# Design review: a minibinder for a Bacillus DUF4926 domain-containing protein

The target was a DUF4926 domain-containing protein from Bacillus.

Target sequence: MKFEQYETVVLIEDDPTEDLKKGEVGTVVMIFTEPEEAYEVEFVDEEGKTKVQKAFLPEKLKKYL

Starting binder sequence: SSAEADALSSEAKELIERIRREIKSDDPDVLRELISDVEELLDRLQDYLEKNPGESEELEIFFKVLNHFKNKLKERLEEVKRRQAQ

Modelled complex:
Amino acid sequence: MKFEQYETVVLIEDDPTEDLKKGEVGTVVMIFTEPEEAYEVEFVDEEGKTKVQKAFLPEKLKKYL
Amino acid sequence: SSAEADALSSEAKELIERIRREIKSDDPDVLRELISDVEELLDRLQDYLEKNPGESEELEIFFKVLNHFKNKLKERLEEVKRRQAQ
């Protein structure tokens, strides 16, 4: 499954390294193709301030909208 | 009311989609219009959520997403302004 830049996505499993829970919603801010397809996702608080920004493999994510 | 929540949800989805199409614009007026529309919808969402706490997880998520896009749009606008000043 492929995502576009600025797509709204949801985490489908916990990421305990960053204290992110399954169901957390974020926004794709960059797309990587090398060495493998990955998506940089930004997760924010209620005010839109960054909590976590890191790359995820496409299988960790689903489209939210 | 449920009708108000449905209207806000529809408006949020449409605005998010529009932002995805237009945030890469190099026209500062396009970016300014998006920011204005986001701020207006955020005000309406905030008012609804304060009056109806806990009633819509979807609208709470849209509030976060739109605040994020507001910040991204403002950053993008400043970037475009800097490039055009050079």

All structures and outcomes here came from computation, and none was measured in an experiment.

## The surface around target Y6, V25 and Y64

Trial 1 made three binder mutations: R20→Q, L34→A and V65→L. R20 in helix 1 had rested against target Y6 and E7, L34 in helix 2 had no lasting target contact, and V65 in helix 3 had only grazed target T8 and V25. When these were applied, binding was predicted to strengthen, and the variant became the parent sequence.

Q20 stayed against target Y6 and hydrogen-bonded to its backbone, while binder L65 settled onto target T8, V25 and Y64. Binder F62 and F69 gained contact with target Y64 and T8, respectively, although binder K24 lost its hydrogen bond to target Q5. The longer leucine may have filled a gap left by valine, but no mutation was tested separately.

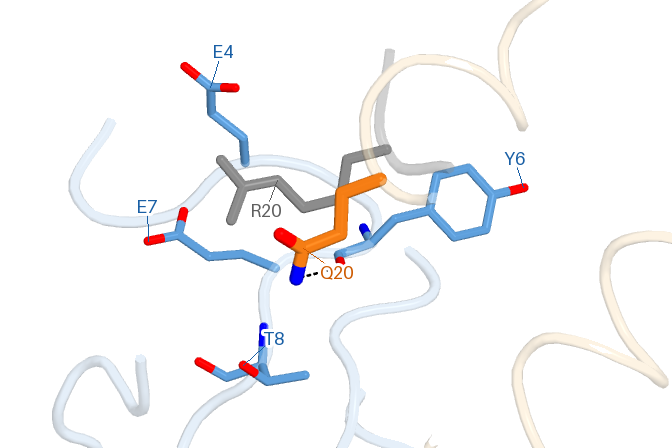
R20→Q beside target E4, Y6, E7 and T8, with the old side chain gray, the new one orange and target residues blue. Dashes in these pictures mark polar contacts in a single prediction; the text follows the consensus of the predictions, so the two can differ.

Trial 2 tried I61→F in helix 3, where isoleucine had lain against target V25 and Y64. Given this mutation, the binder was expected to bind far worse, and the parent sequence stayed. The variant could not be placed reliably on the target. A rigid aromatic ring was perhaps too bulky for a site that accommodated isoleucine.

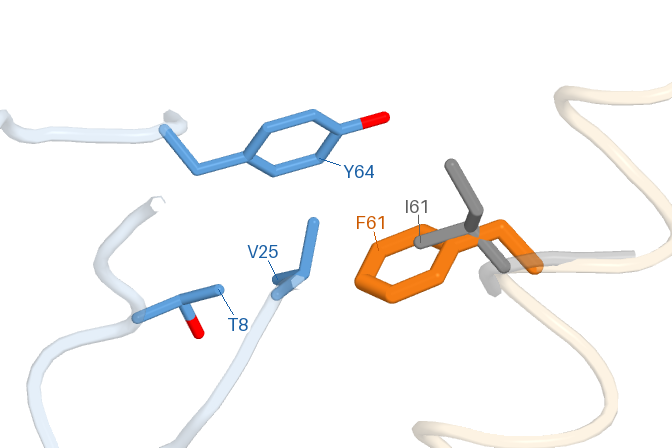
I61→F beside target T8, V25 and Y64.

Trial 3 made K13→R in helix 1, where lysine had touched the target's L65. Taken alone, this variant was predicted to bind about as tightly as the parent sequence, and it was not adopted. Arginine kept the same contact, presumably because both side chains offer a long hydrocarbon stem to a leucine.

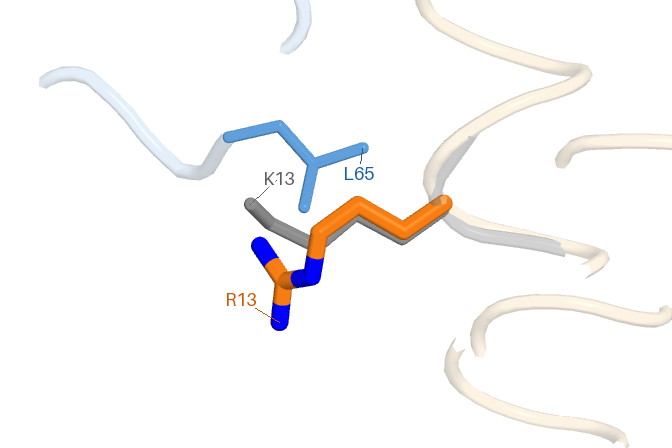
K13→R beside target L65.

## The target's E42 strand and adjoining loop

Trial 4 tested H68→R in helix 3. Histidine had hydrogen-bonded to target T27 and E42 while lying against both and V44. When introduced into this binder, the mutation greatly impaired predicted binding and was discarded. No dependable bound arrangement emerged. Although arginine can pair with glutamate, its long, charged side chain probably fitted this partly nonpolar site less well than a flat ring.

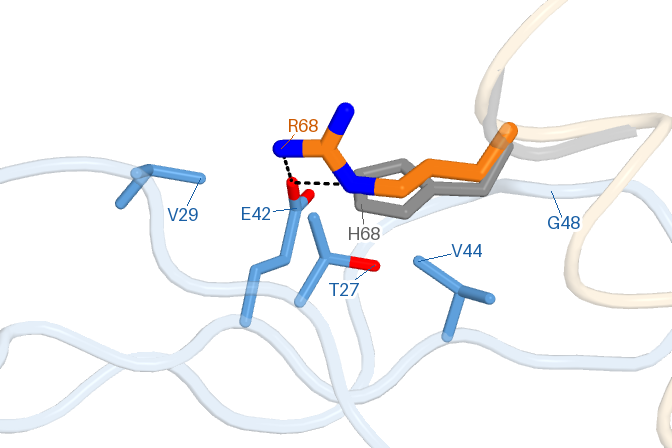
H68→R among target T27, V29, E42, V44 and G48.

Trial 5 combined I16→T in helix 1 with F62→L and N71→T in helix 3. I16 had contacted target L65, F62 had covered target Y64 and L65, and N71 had hydrogen-bonded to the backbone of target G48. Per the model, the set probably impaired recognition severely, so it was dropped.

T16 still met target L65, but L62 only skimmed target Y64, and T71 brushed target E47 and G48 without the hydrogen bond. Binder Q20 gained a hydrogen bond to target T8, while binder L65 lost target V25 and binder F69 lost target T8. Looser packing and the missing backbone bond could both have contributed.

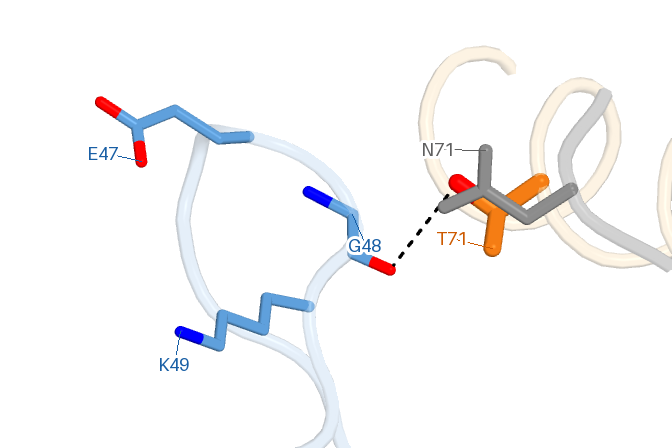
N71→T beside target E47, G48 and K49.

Trial 6 made F63→Y at a helix 3 position that had only brushed target E46. Introducing it left predicted affinity essentially unchanged, and the parent sequence was retained. Tyrosine made the same marginal contact, suggesting that its added hydroxyl found nothing useful to do.

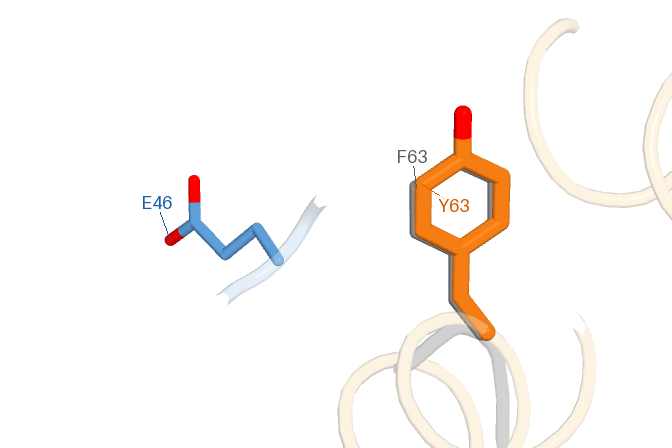
F63→Y beside target E46.

## The patch formed by target T8, V25 and Y64

Trial 7 combined I16→E, L65→E and F69→L. Binder I16 had met target L65, binder L65 had covered target T8, V25 and Y64, and F69 in helix 3 had touched target T8 and T27. With these applied, binding was expected to weaken greatly, and none was kept. The variant had no trustworthy placement on the target. Burying glutamates against largely nonpolar surfaces of an acidic protein was a plausible cause, though losing the aromatic ring may also have mattered.

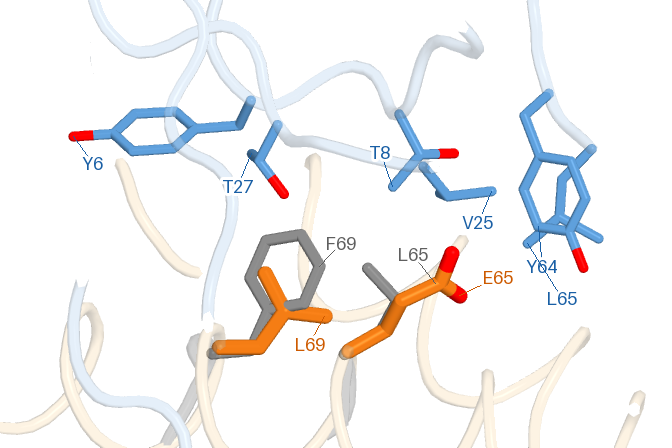
L65→E and F69→L overlaid on the parent sequence's pose, with target Y6, T8, V25, T27, Y64 and L65.

Trial 8 made K13→H, E58→I and L65→A. K13 had touched target L65, E58 in helix 3 had grazed target Y64, and binder L65 had spanned target T8, V25 and Y64. Given this set, the binder was predicted to bind far worse, and the parent sequence stood. Its position on the target became uncertain. Alanine probably left a hollow where leucine had been, but its effect could not be separated from the others.

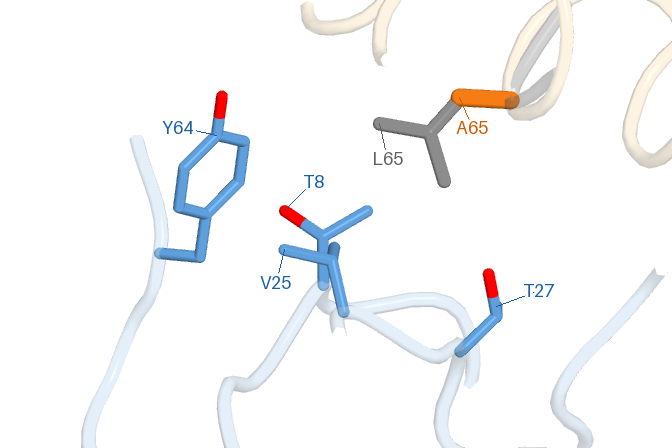
L65→A overlaid on the parent sequence's pose, with target T8, V25, T27 and Y64.

## Charged contacts and the interface rim

Trial 9 tested K64→N in helix 3. Lysine had formed a salt bridge with target E24 and lain along target D45 and E46, close to the like charge of target K51. On its own, the mutation was expected to make binding much less tight, and it was rejected. No reliable complex was obtained. Short, neutral asparagine could not replace the salt bridge, which likely outweighed any relief from repulsion.

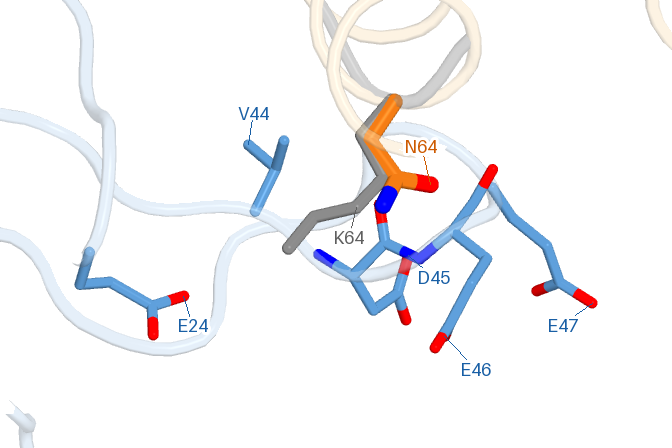
K64→N overlaid on the parent sequence's pose, with target E24, V44, D45, E46 and E47.

Trial 10 made K24→H in helix 1, where lysine had leaned on target Y6. In this binder, the mutation sharply impaired modelled binding and was not kept. Histidine still touched target Y6, so the contacts did not explain the loss.

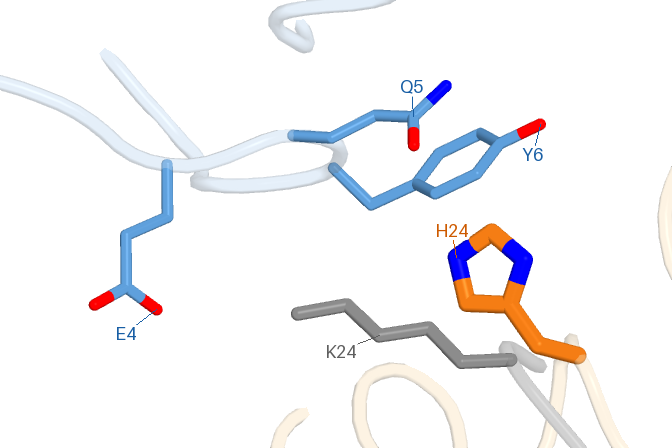
K24→H beside target E4, Q5 and Y6.

Trial 11 combined K13→E, F62→E and F63→M. K13 had met target L65, F62 had covered target Y64 and L65, and F63 had skimmed target E46. According to the model, the set probably impaired recognition, leaving the parent sequence in place.

None of the new residues held a stable target contact. Binder I16 also lost target L65, and binder F69 lost target T8. Binder Q20 gained a hydrogen bond to target T8, and binder K64 met target V44 and no longer sat near target K51. These gains apparently could not offset the lost nonpolar cover around target L65.

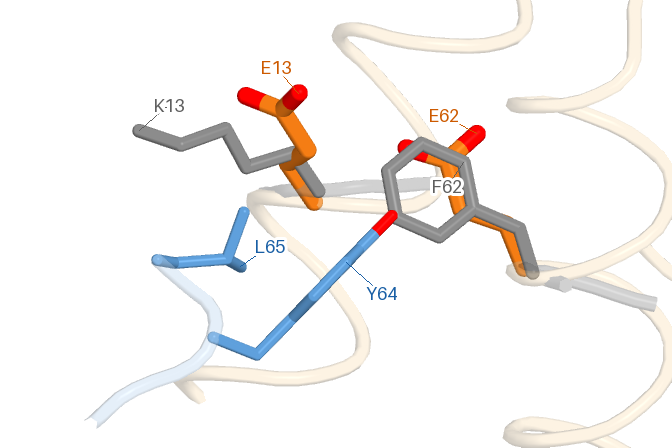
F62→E and K13→E beside target Y64 and L65.

## Helix 3 along target E42 to G48

Trial 12 made F63→K, N67→Y and K72→N. F63 had grazed target E46, N67 had hydrogen-bonded to that residue's backbone and touched target E47, and K72 had formed a salt bridge with target E42. Introducing the three greatly decreased predicted affinity, and they were discarded.

K63 remained marginal, Y67 lay against target E47 and G48 without the hydrogen bond, and N72 scarcely reached target Y6 and E42. The missing salt bridge was a plausible cause, though it was not isolated.

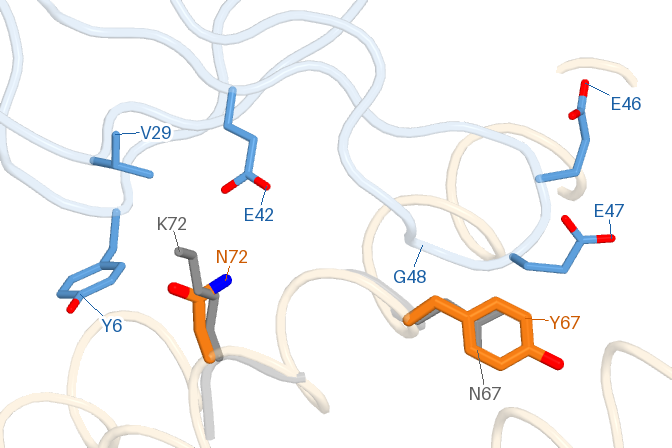
N67→Y and K72→N with target Y6, V29, E42, E46, E47 and G48.

Trial 13 tested H68→F, replacing the histidine that had hydrogen-bonded to target T27 and E42 and touched target V44. When it was applied, binding was predicted to strengthen, and the variant became the parent sequence.

F68 gave up the hydrogen bonds but kept those neighbours and also reached target V29. Elsewhere, binder K24 lost target Y6 and binder F69 lost target T8. Together with the arginine result, this suggested that the site rewarded a ring's shape and nonpolar surface more than hydrogen bonding.

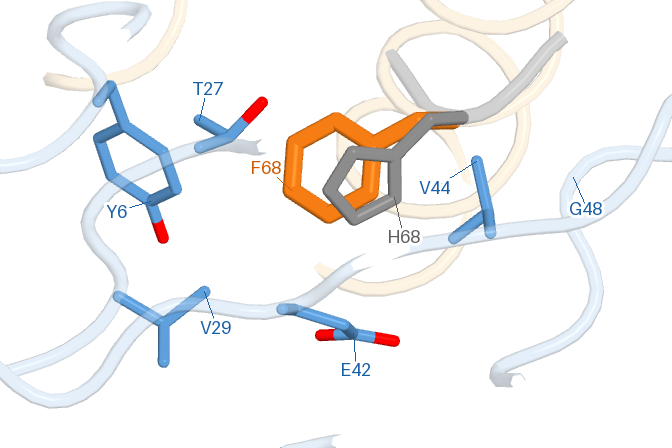
H68→F among target Y6, T27, V29, E42, V44 and G48.

Trial 14 combined L65→I, F68→R and N71→E. Binder L65 had covered target T8, V25 and Y64; F68 had covered target T27, V29, E42 and V44; and N71 had bonded to the backbone of target G48. Given these mutations, the binder was expected to bind far worse, so none was retained. The bound arrangement was too uncertain to interpret. Arginine at 68 had already been damaging alone, and glutamate at 71 could not donate a hydrogen bond as asparagine can, so both were suspects.

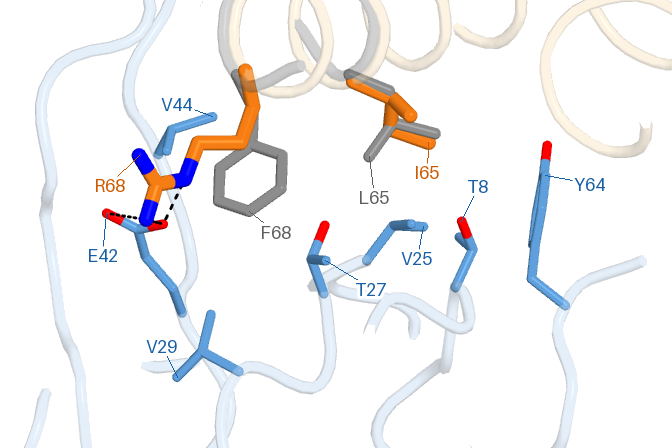
F68→R and L65→I overlaid on the parent sequence's pose, with target T8, V25, T27, V29, E42, V44 and Y64.

Trial 15 made E17→L, F62→L and N67→L. E17 in helix 1 had grazed target L65, F62 had covered target Y64 and L65, and N67 had bonded to the backbone of target E46 while touching E47. Taken together, these were predicted to give tighter binding, and all three entered the parent sequence.

L17 remained marginal and L62 only brushed target Y64, while L67 lost the hydrogen bond and rested on target E47 and G48. Leucine may have fitted that loop better, and it also favors helices more than asparagine does, but the credit could not be assigned. F62→L had also appeared in trial 5, suggesting that its companions or the surrounding sequence drove that loss.

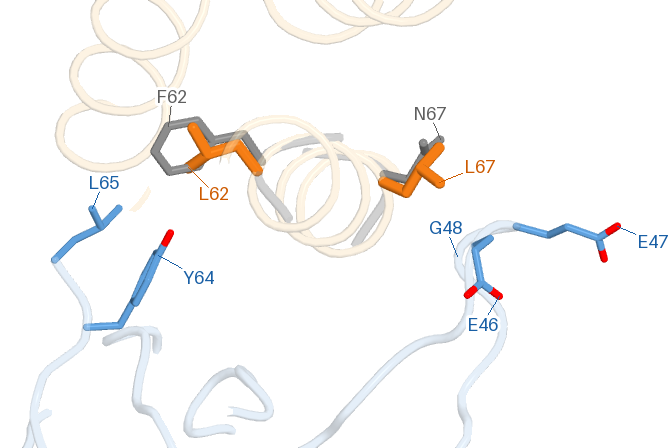
N67→L and F62→L with target E46, E47, G48, Y64 and L65.

Trial 16 combined F63→L, K64→L and L67→V. F63 had skimmed target E46, K64 had paired with target E24 and lain along V44, D45 and E46, and L67 had met target E47 and G48. Once introduced, the set impaired computed binding and was dropped. L63 had no lasting contact, L64 retained only target E46, and V67 only target G48. The lost salt bridge and reduced loop coverage probably shared responsibility.

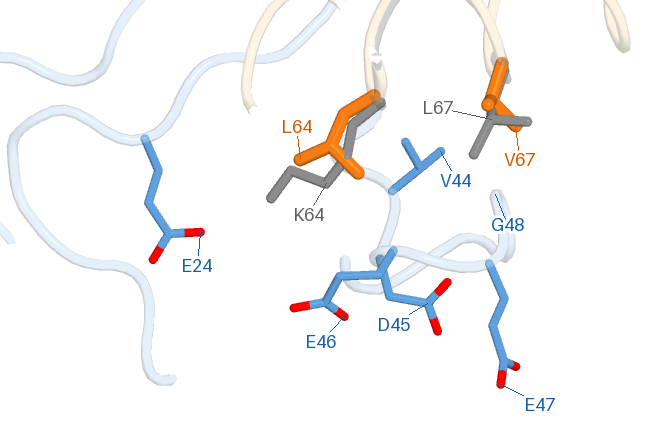
K64→L and L67→V with target E24 and V44 through G48.

Trial 17 made K24→M, F63→Y and L67→P. K24 had lightly touched target E4, Q5 and Y6, F63 had grazed target E46, and L67 had rested on target E47 and G48. Per the model, recognition probably suffered greatly, and the parent sequence was kept.

M24 and Y63 made no stable contact, and P67 hardly reached the loop. Binder L65 lost target T8 and Y64, and binder F68 lost target V29, although binder Q20 gained a hydrogen bond to target T8. Proline likely distorted helix 3, which would explain why its neighbours lost contacts too.

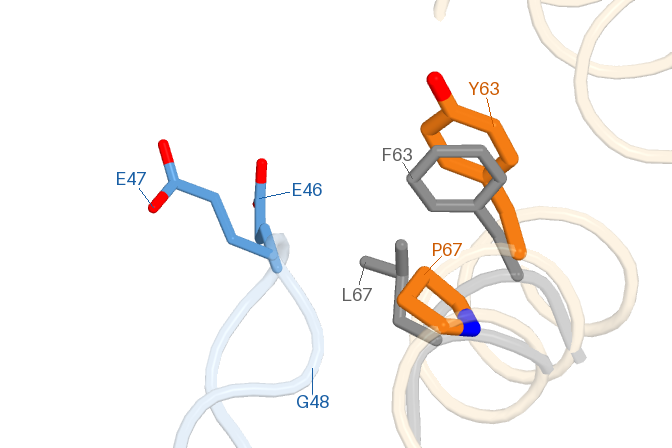
L67→P and F63→Y beside target E46, E47 and G48.

## The whole interface

The best design came from trial 15 and carried E17→L, R20→Q, L34→A, F62→L, V65→L, N67→L and H68→F. It was predicted to bind far better than the starting binder, with a confidently modelled interface.

Final binder sequence: SSAEADALSSEAKELILRIQREIKSDDPDVLREAISDVEELLDRLQDYLEKNPGESEELEILFKLLLFFKNKLKERLEEVKRRQAQ

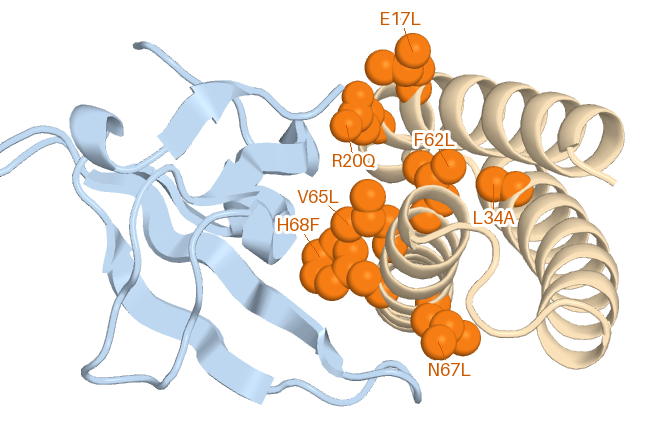
The final complex, with the target pale blue, the binder pale orange and side chains that differ from the start shown as orange spheres.

The predictions favored a nonpolar face on binder helix 3. It placed I61 and L65 against target V25 and Y64, L67 on the loop at target E47 and G48, F68 across target T27, V29, E42 and V44, and F69 against target Y6 and T27. Of the adopted mutations, only H68→F was shown to improve the prediction by itself.

Polar contacts flanked this face: binder K64 and K72 paired with target E24 and E42, and binder N71 bonded to the backbone of target G48. From helix 1, Q20 and I23 held target Y6, while K13 and I16 met target L65. Arginine at binder position 13 and tyrosine at 63 were tolerated.

The predictions argued most directly against phenylalanine at binder position 61, asparagine at 64, arginine at 68 and histidine at 24. Combined mutations also cautioned against glutamates on the nonpolar face, a small residue at 65, losing the polar contacts at 71 and 72, and proline within helix 3.